The target was short-chain-enoyl-CoA hydratase, with the sequence: MGFVKLEQQGSVGILTIDRPEALNALNSQVLADLDATLDQIEANESIYVVILTGAGRSFVAGADIAEMKEFSSIDGKRFGVRGGSVFLKLENLSKPVIAAINGFALGGGCELAMSCDIRLASEKAKFGQPEVGLGITPGFGGTQRLPRIVGVSKAMELILTGKVIGASEAQTIGLVSYVYPPEELMDKALELANAICQNAQIAVCESKKCIRMGMQTDIATGSAFEAEAFGVTCGTADKNEGMGAFLEKRAEKHFQNK

The starting nanobody, numbered sequentially along its chain, was: QVQLQESGGGLVQPGGSLRLSCAASGGTFIILGESWVRQAPGEGREWVSSIDLEDGTPFYADSVKGRFTIARDNVKNTLYLLMDSLKSDDTAVYYCAKVDLSENGTIRVHWGQGTQVTVSS

Backbone model:
């Protein structure tokens, strides 16, 4: 039993950060538990889509200051590299990840949310990168992901002031897609996850890969990568089923994910 | 400095009930949440329940949902855990925890000393 819980509902994996007595603050053990659980998810062919959320009041309210207080410079670098690599693993997971942001998403928690593919928020959610108020930078990719998501000027404002914003403002600046009442958040996350699960999963996974990798290079290189992925999906049984259903005017499709 | 003291533990038969209390003294903080956490012999700590102090919304671990009730007396500054339908698996030391968020965004967790709950026939 660790700080990260994985439950399965149909083809949806519900990944929960389960340290609510500390508002799900990240420490080395939470990062290790997340890392190991991501490997389990990647290997589990019955999980198509992941929902990431926090137990209790918070999504993730930052990194554990007690652990970081005693860090040397090298300790800080190693911690940043470790957390950054786990968040890159999440970002590069073959399966889509929906963040169901049920409360505080601060510091490392905001960075974790930004490492997901889609962000849905409770009306109670709060977002911020307050690290400069502690004399440090964001350590898990916030300086990279936030400007790519909300634009450079807004990212500078949020990171350099350390201010905290609510869910409505987060939606307005594009940090989250939708905001829901707290009691509806998980149902809405499951609705979206199930909509993705109804599609051909090889095509879903390859499309995520194209978006993720293409955004790290020029459009010509990204388009060439997409053409290769397009070719891969043309060789699947699900391509034949999807196109066959369309040409035969069938509403139901029976994807085999192969 | 906040000091937390649990009480109300004891020996109880399966199916029985207990009420745990956690009294707080010292320090004045903006407390964001209060929780119960338990630790069985040879096990790691397990979150049991939390309460949101802004709106009173309770949260429960699946293992205790429907059997345990978290509550707070704001006048006495006391957190409660009402435990019904107790099972042998509930045997553990129960700790209360209170979490604050300082003005510069740090998370700090305050722990009590723990109270033993033993469920045995």

All structures and binding outcomes described here were computed, and none rests on an experimental measurement.

In the F59W variant, predicted recognition of the target was poorer than in the starting design, which served as the baseline. The binder's framework residue F59 had rested against target G56 and R57. With tryptophan there, no reliable binding geometry emerged, possibly because the larger ring fitted this surface poorly.

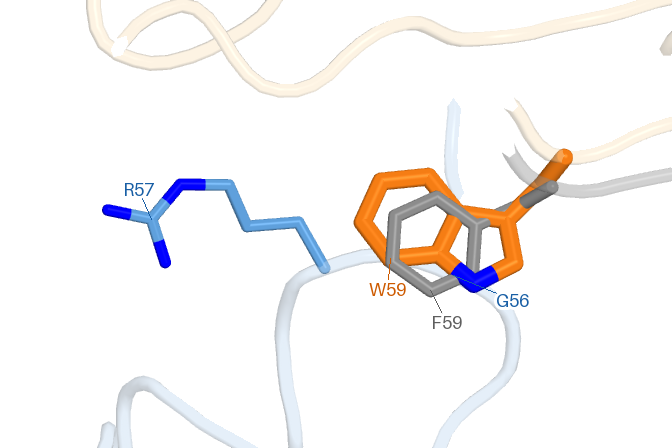
The F59W replacement, with the old side chain in gray, the new one in orange and target G56 and R57 in blue. Here and below, any dashes link polar atoms that lie close in one sampled model; only those that persist from model to model count as bonds in the text.

Incorporating F59R was predicted to reduce affinity, and the baseline was kept. This design could not be placed on the target with confidence either. Arginine would remove the aromatic face and bring a positive charge near target R57. Together, the two replacements suggested that the G56–R57 surface suited an uncharged ring of moderate size.

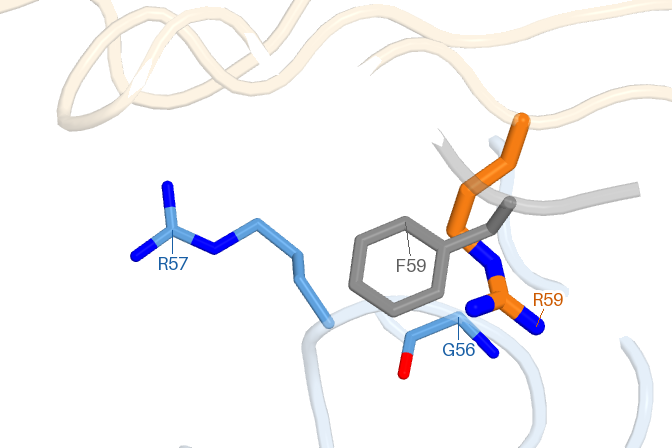
The F59R replacement beside target G56 and R57.

When L32I+D52E was assessed, the modelled binder fell far short of the baseline. Binder L32, in CDR1, had touched target F104, while D52, in CDR2, had formed salt bridges with target R57 and K124. The variant gave no dependable pose. Glutamate keeps the charge but reaches farther, which may have misaligned those bridges, although its effect could not be separated from that of the altered branching at position 32.

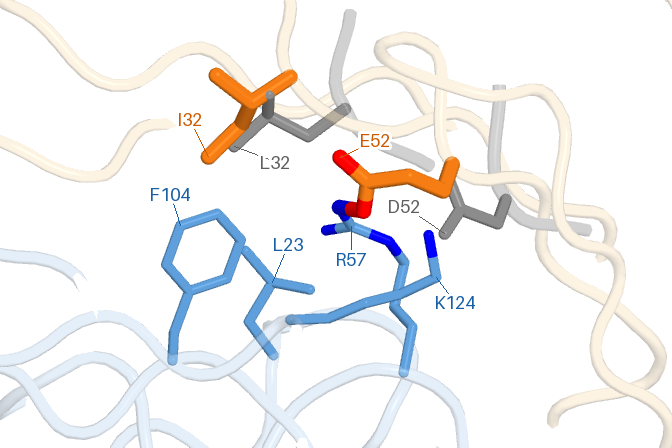
The L32I+D52E replacements with target L23, R57, F104 and K124.

S35H was evaluated for its effect on binding, and the prediction was strongly unfavorable. The small CDR1 serine had sat against target E21, which also contacted binder V37 and W111. No convincing complex was obtained with histidine, whose ring may have been too bulky for this shared space.

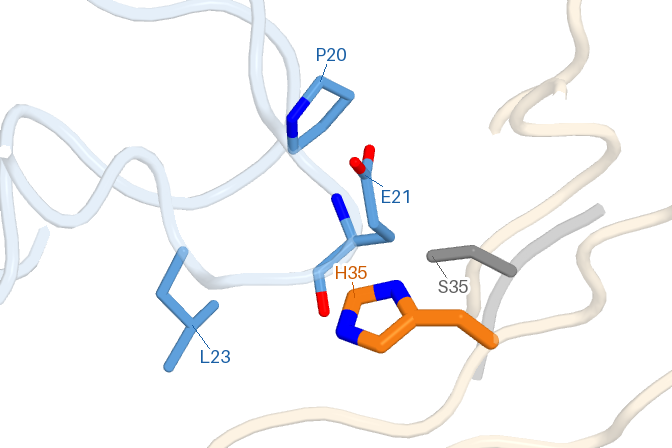
The S35H replacement near target P20, E21 and L23.

The I107P mutant was expected to bind the target far more avidly than the baseline, and took its place. Proline preserved the contacts that this CDR3 position had made with target L23 and A61, and binder N104 gained a contact with target L134. Because proline restricts the backbone while remaining nonpolar, it may have held the loop in a shape suited to the site.

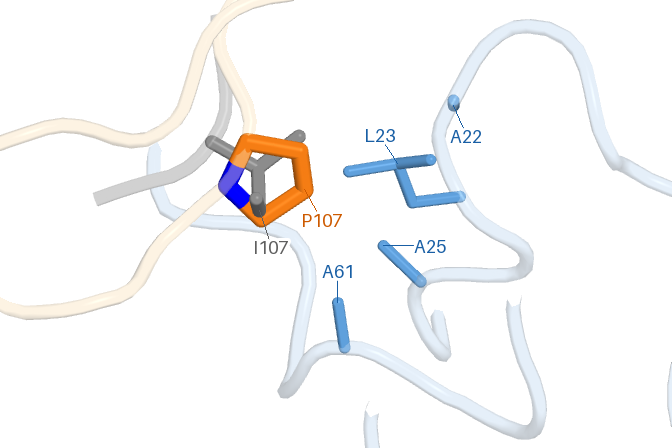
The I107P replacement with target A22, L23, A25 and A61.

In the T106I variant, computed recognition of the target was much poorer than in the I107P baseline. Threonine at this CDR3 position had contacted target I65. Isoleucine reached both I65 and L134, but the binder's neighboring P107 lost its contact with target L23. The added hydrophobic contact may therefore have come at the cost of displacing a more important part of the loop.

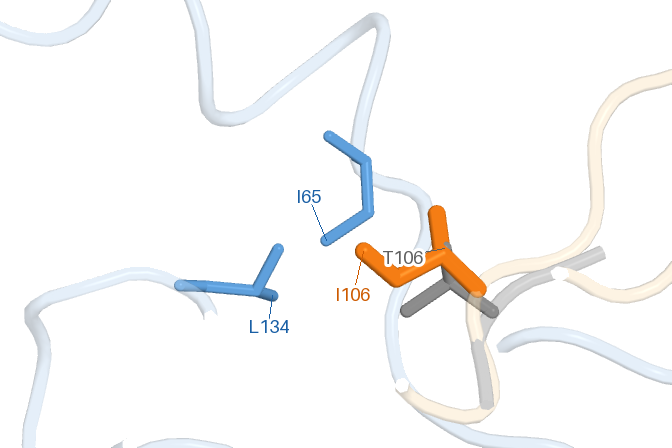
The T106I replacement beside target I65 and L134.

Introducing L101W lowered the predicted affinity. In the baseline, this CDR3 leucine lay against target L23 and F104, whereas tryptophan met F104 and L106. Binder R45 gained contacts with target F3 and the D18 backbone, but binder L32 parted from F104, D52 lost its salt bridge to K124, and N104 lost its hydrogen bond to the G133 backbone. The large ring appeared to shift the interface as well as give up L23.

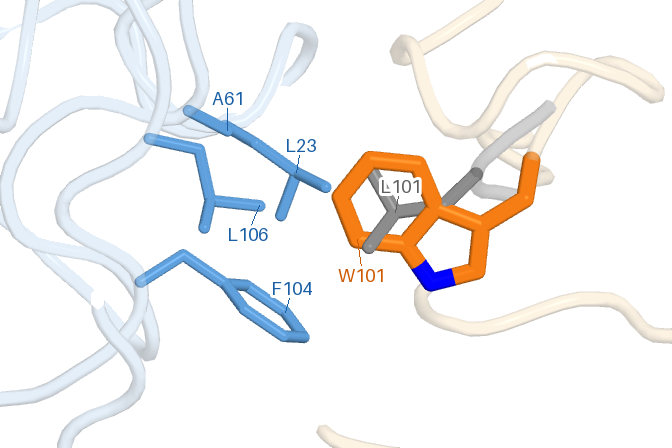
The L101W replacement with target L23, A61, F104 and L106.

On assessment of S35R+P107I, the binder was predicted to underperform the baseline by a wide margin. Its position on the target was too uncertain to assign contacts. The design put a long side chain where serine had met target E21, and also removed the proline from beside target L23 and A61. Earlier results made both replacements plausible causes, but their shares could not be resolved.

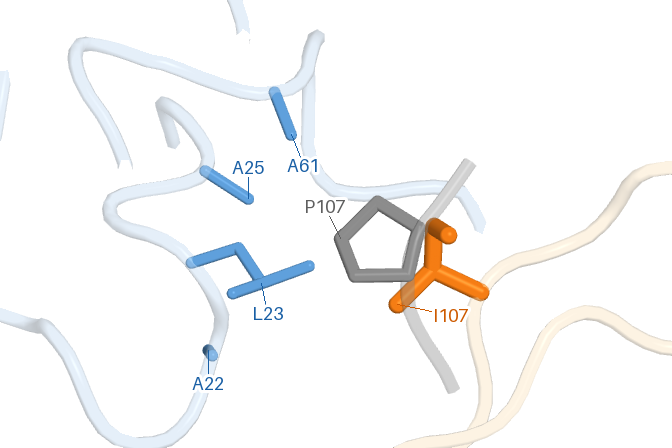
The P107I replacement, with the variant laid onto the earlier design's pose, near target A22, L23, A25 and A61.

E54Y was examined for its effect on binding, and the computed verdict was highly unfavorable, leaving the I107P design as the baseline. Binder E54, in CDR2, had formed a salt bridge with target R57, and the tyrosine variant yielded no trustworthy pose. Loss of negative charge near target R57 and K124, the bulk of the ring, or both could have been responsible.

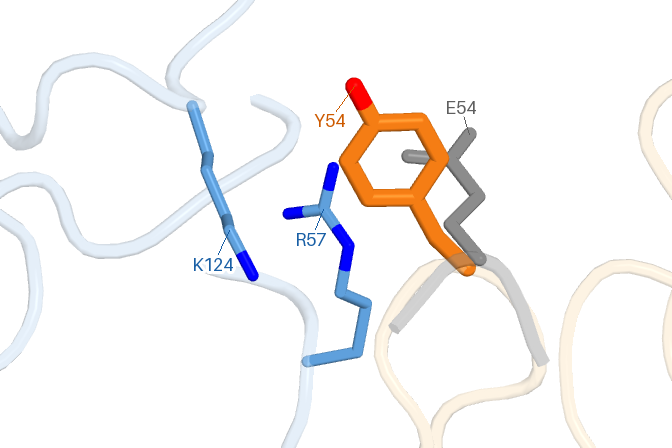
The E54Y replacement near target R57 and K124.

The L32V+L101M mutant was predicted to bind more tightly than the baseline, and both replacements were carried forward. Binder position 32 exchanged its contact with target F104 for a hydrogen bond from its own backbone to target R57. M101 stayed against target L23 but no longer touched F104. In the binder's framework, R45 gained a contact with target F3 and a hydrogen bond to the D18 backbone. A smaller valine and a flexible methionine may have let the binder settle differently, but neither was tested alone.

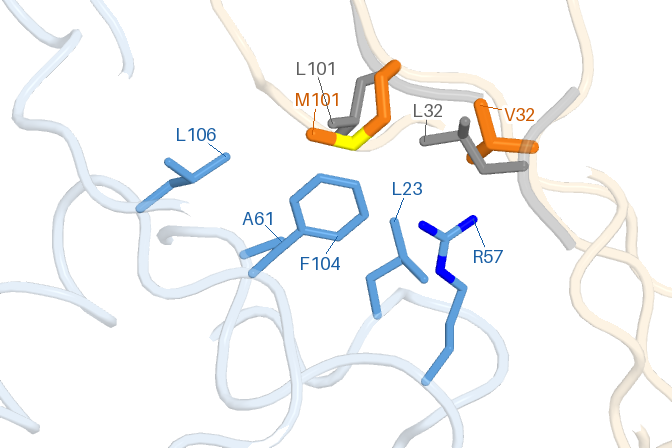
The L32V+L101M replacements with target L23, R57, A61, F104 and L106.

In the N104K variant, modelled recognition was about equal to that of the baseline, and the replacement was not retained. The CDR3 asparagine had touched target G133 and hydrogen-bonded to its backbone. Lysine gave up that bond and lay along G133 and L134, suggesting that the bond was dispensable or that the new packing offset its loss.

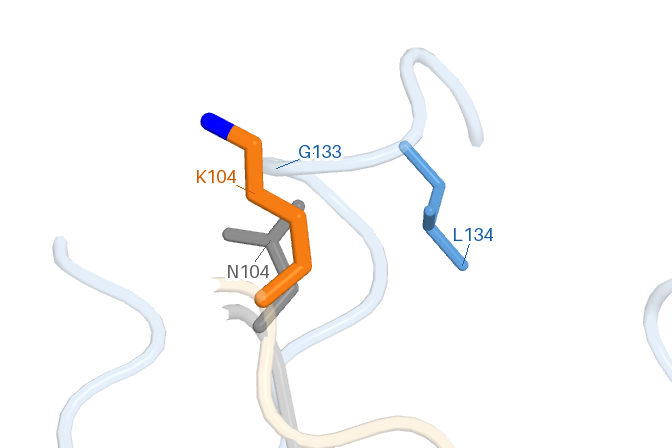
The N104K replacement beside target G133 and L134.

Incorporating M101V was expected to weaken binding, so methionine stayed. Valine contacted target F104 instead of L23, perhaps because its short, branched side chain could not reach as far. Tryptophan at this position had also lost L23, which pointed to that contact as the more useful one.

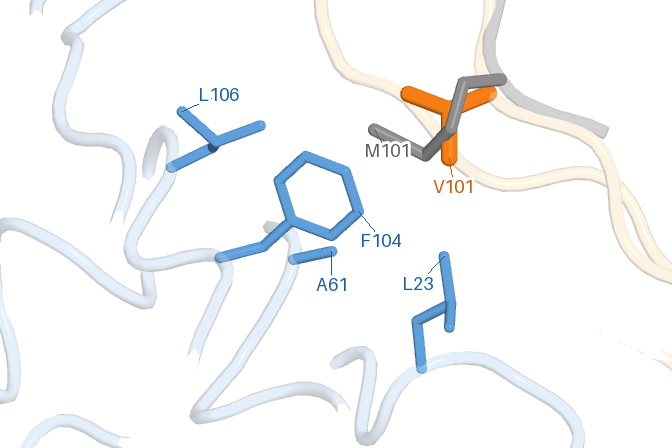
The M101V replacement with target L23, A61, F104 and L106.

When N104W was assessed, the binder performed much like the baseline in the predictions, and asparagine was kept. Tryptophan spread over target P130, G133 and G162 without the hydrogen bond to G133. Binder T106 gained a contact with target L134, while binder V32 lost its backbone bond to target R57. As with lysine, broader contact at this position brought no evident net benefit.

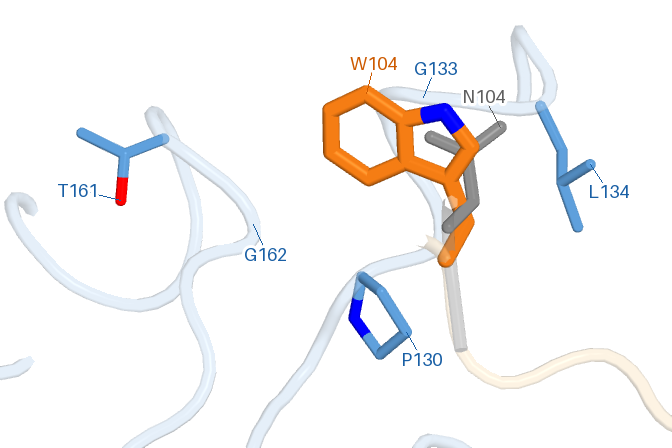
The N104W replacement with target P130, G133, L134, T161 and G162.

G33V was evaluated for its effect on binding, and the prediction was favorable, so it was adopted. The CDR1 glycine had made no consistent contact, whereas valine packed against target L23 and R57, probably filling unused space. The V32 backbone bond and the E54 salt bridge from the binder to R57 both disappeared. That bridge thus seemed inessential here, and its loss alone may not have explained the E54Y result.

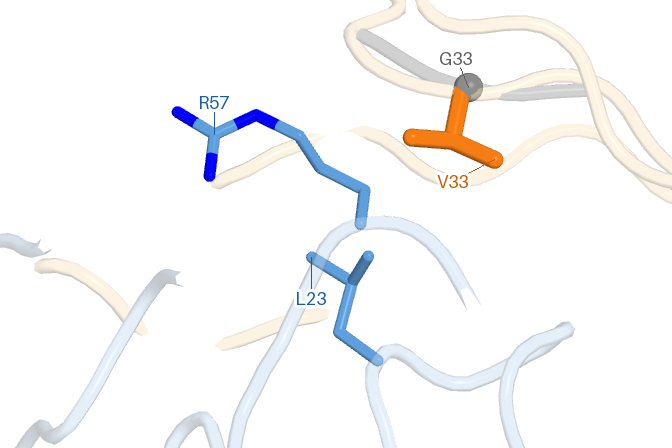
The G33V replacement beside target L23 and R57.

The best design overall carried L32V+G33V+L101M+I107P, had a confidently modelled interface and was predicted to bind far better than the starting nanobody. Its sequence was: QVQLQESGGGLVQPGGSLRLSCAASGGTFIIVVESWVRQAPGEGREWVSSIDLEDGTPFYADSVKGRFTIARDNVKNTLYLLMDSLKSDDTAVYYCAKVDMSENGTPRVHWGQGTQVTVSS

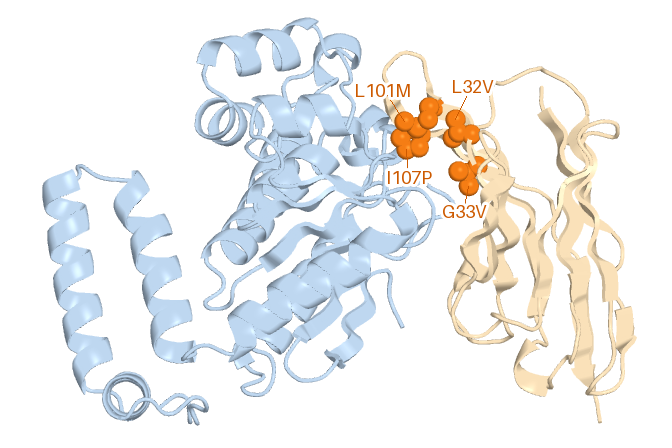
The whole final complex, with the target in pale blue, the binder in pale orange and the side chains that differ from the start as orange spheres.

Overall, the predictions favored nonpolar side chains of moderate size around target L23: valine at binder positions 33 and 99, methionine at 101 (introduced together with V32), and proline at 107, which gave the largest gain. Binder D52 and D55 supplied negative charge to the target's R57–K124 patch, and phenylalanine was preferred at 59, over target G56 and R57. Target P20, E21 and A22 were met by binder S35, V37, R45, W47, V109 and W111, of which only S35 was varied, with the small residue preferred. Binder position 104 tolerated asparagine, lysine or tryptophan. The predictions argued against bulk at 35, tyrosine at 54, tryptophan or arginine at 59, and the L32I+D52E pair. They also disfavored replacements at 101 or 106 that gained other contacts while loosening the binder's packing on target L23.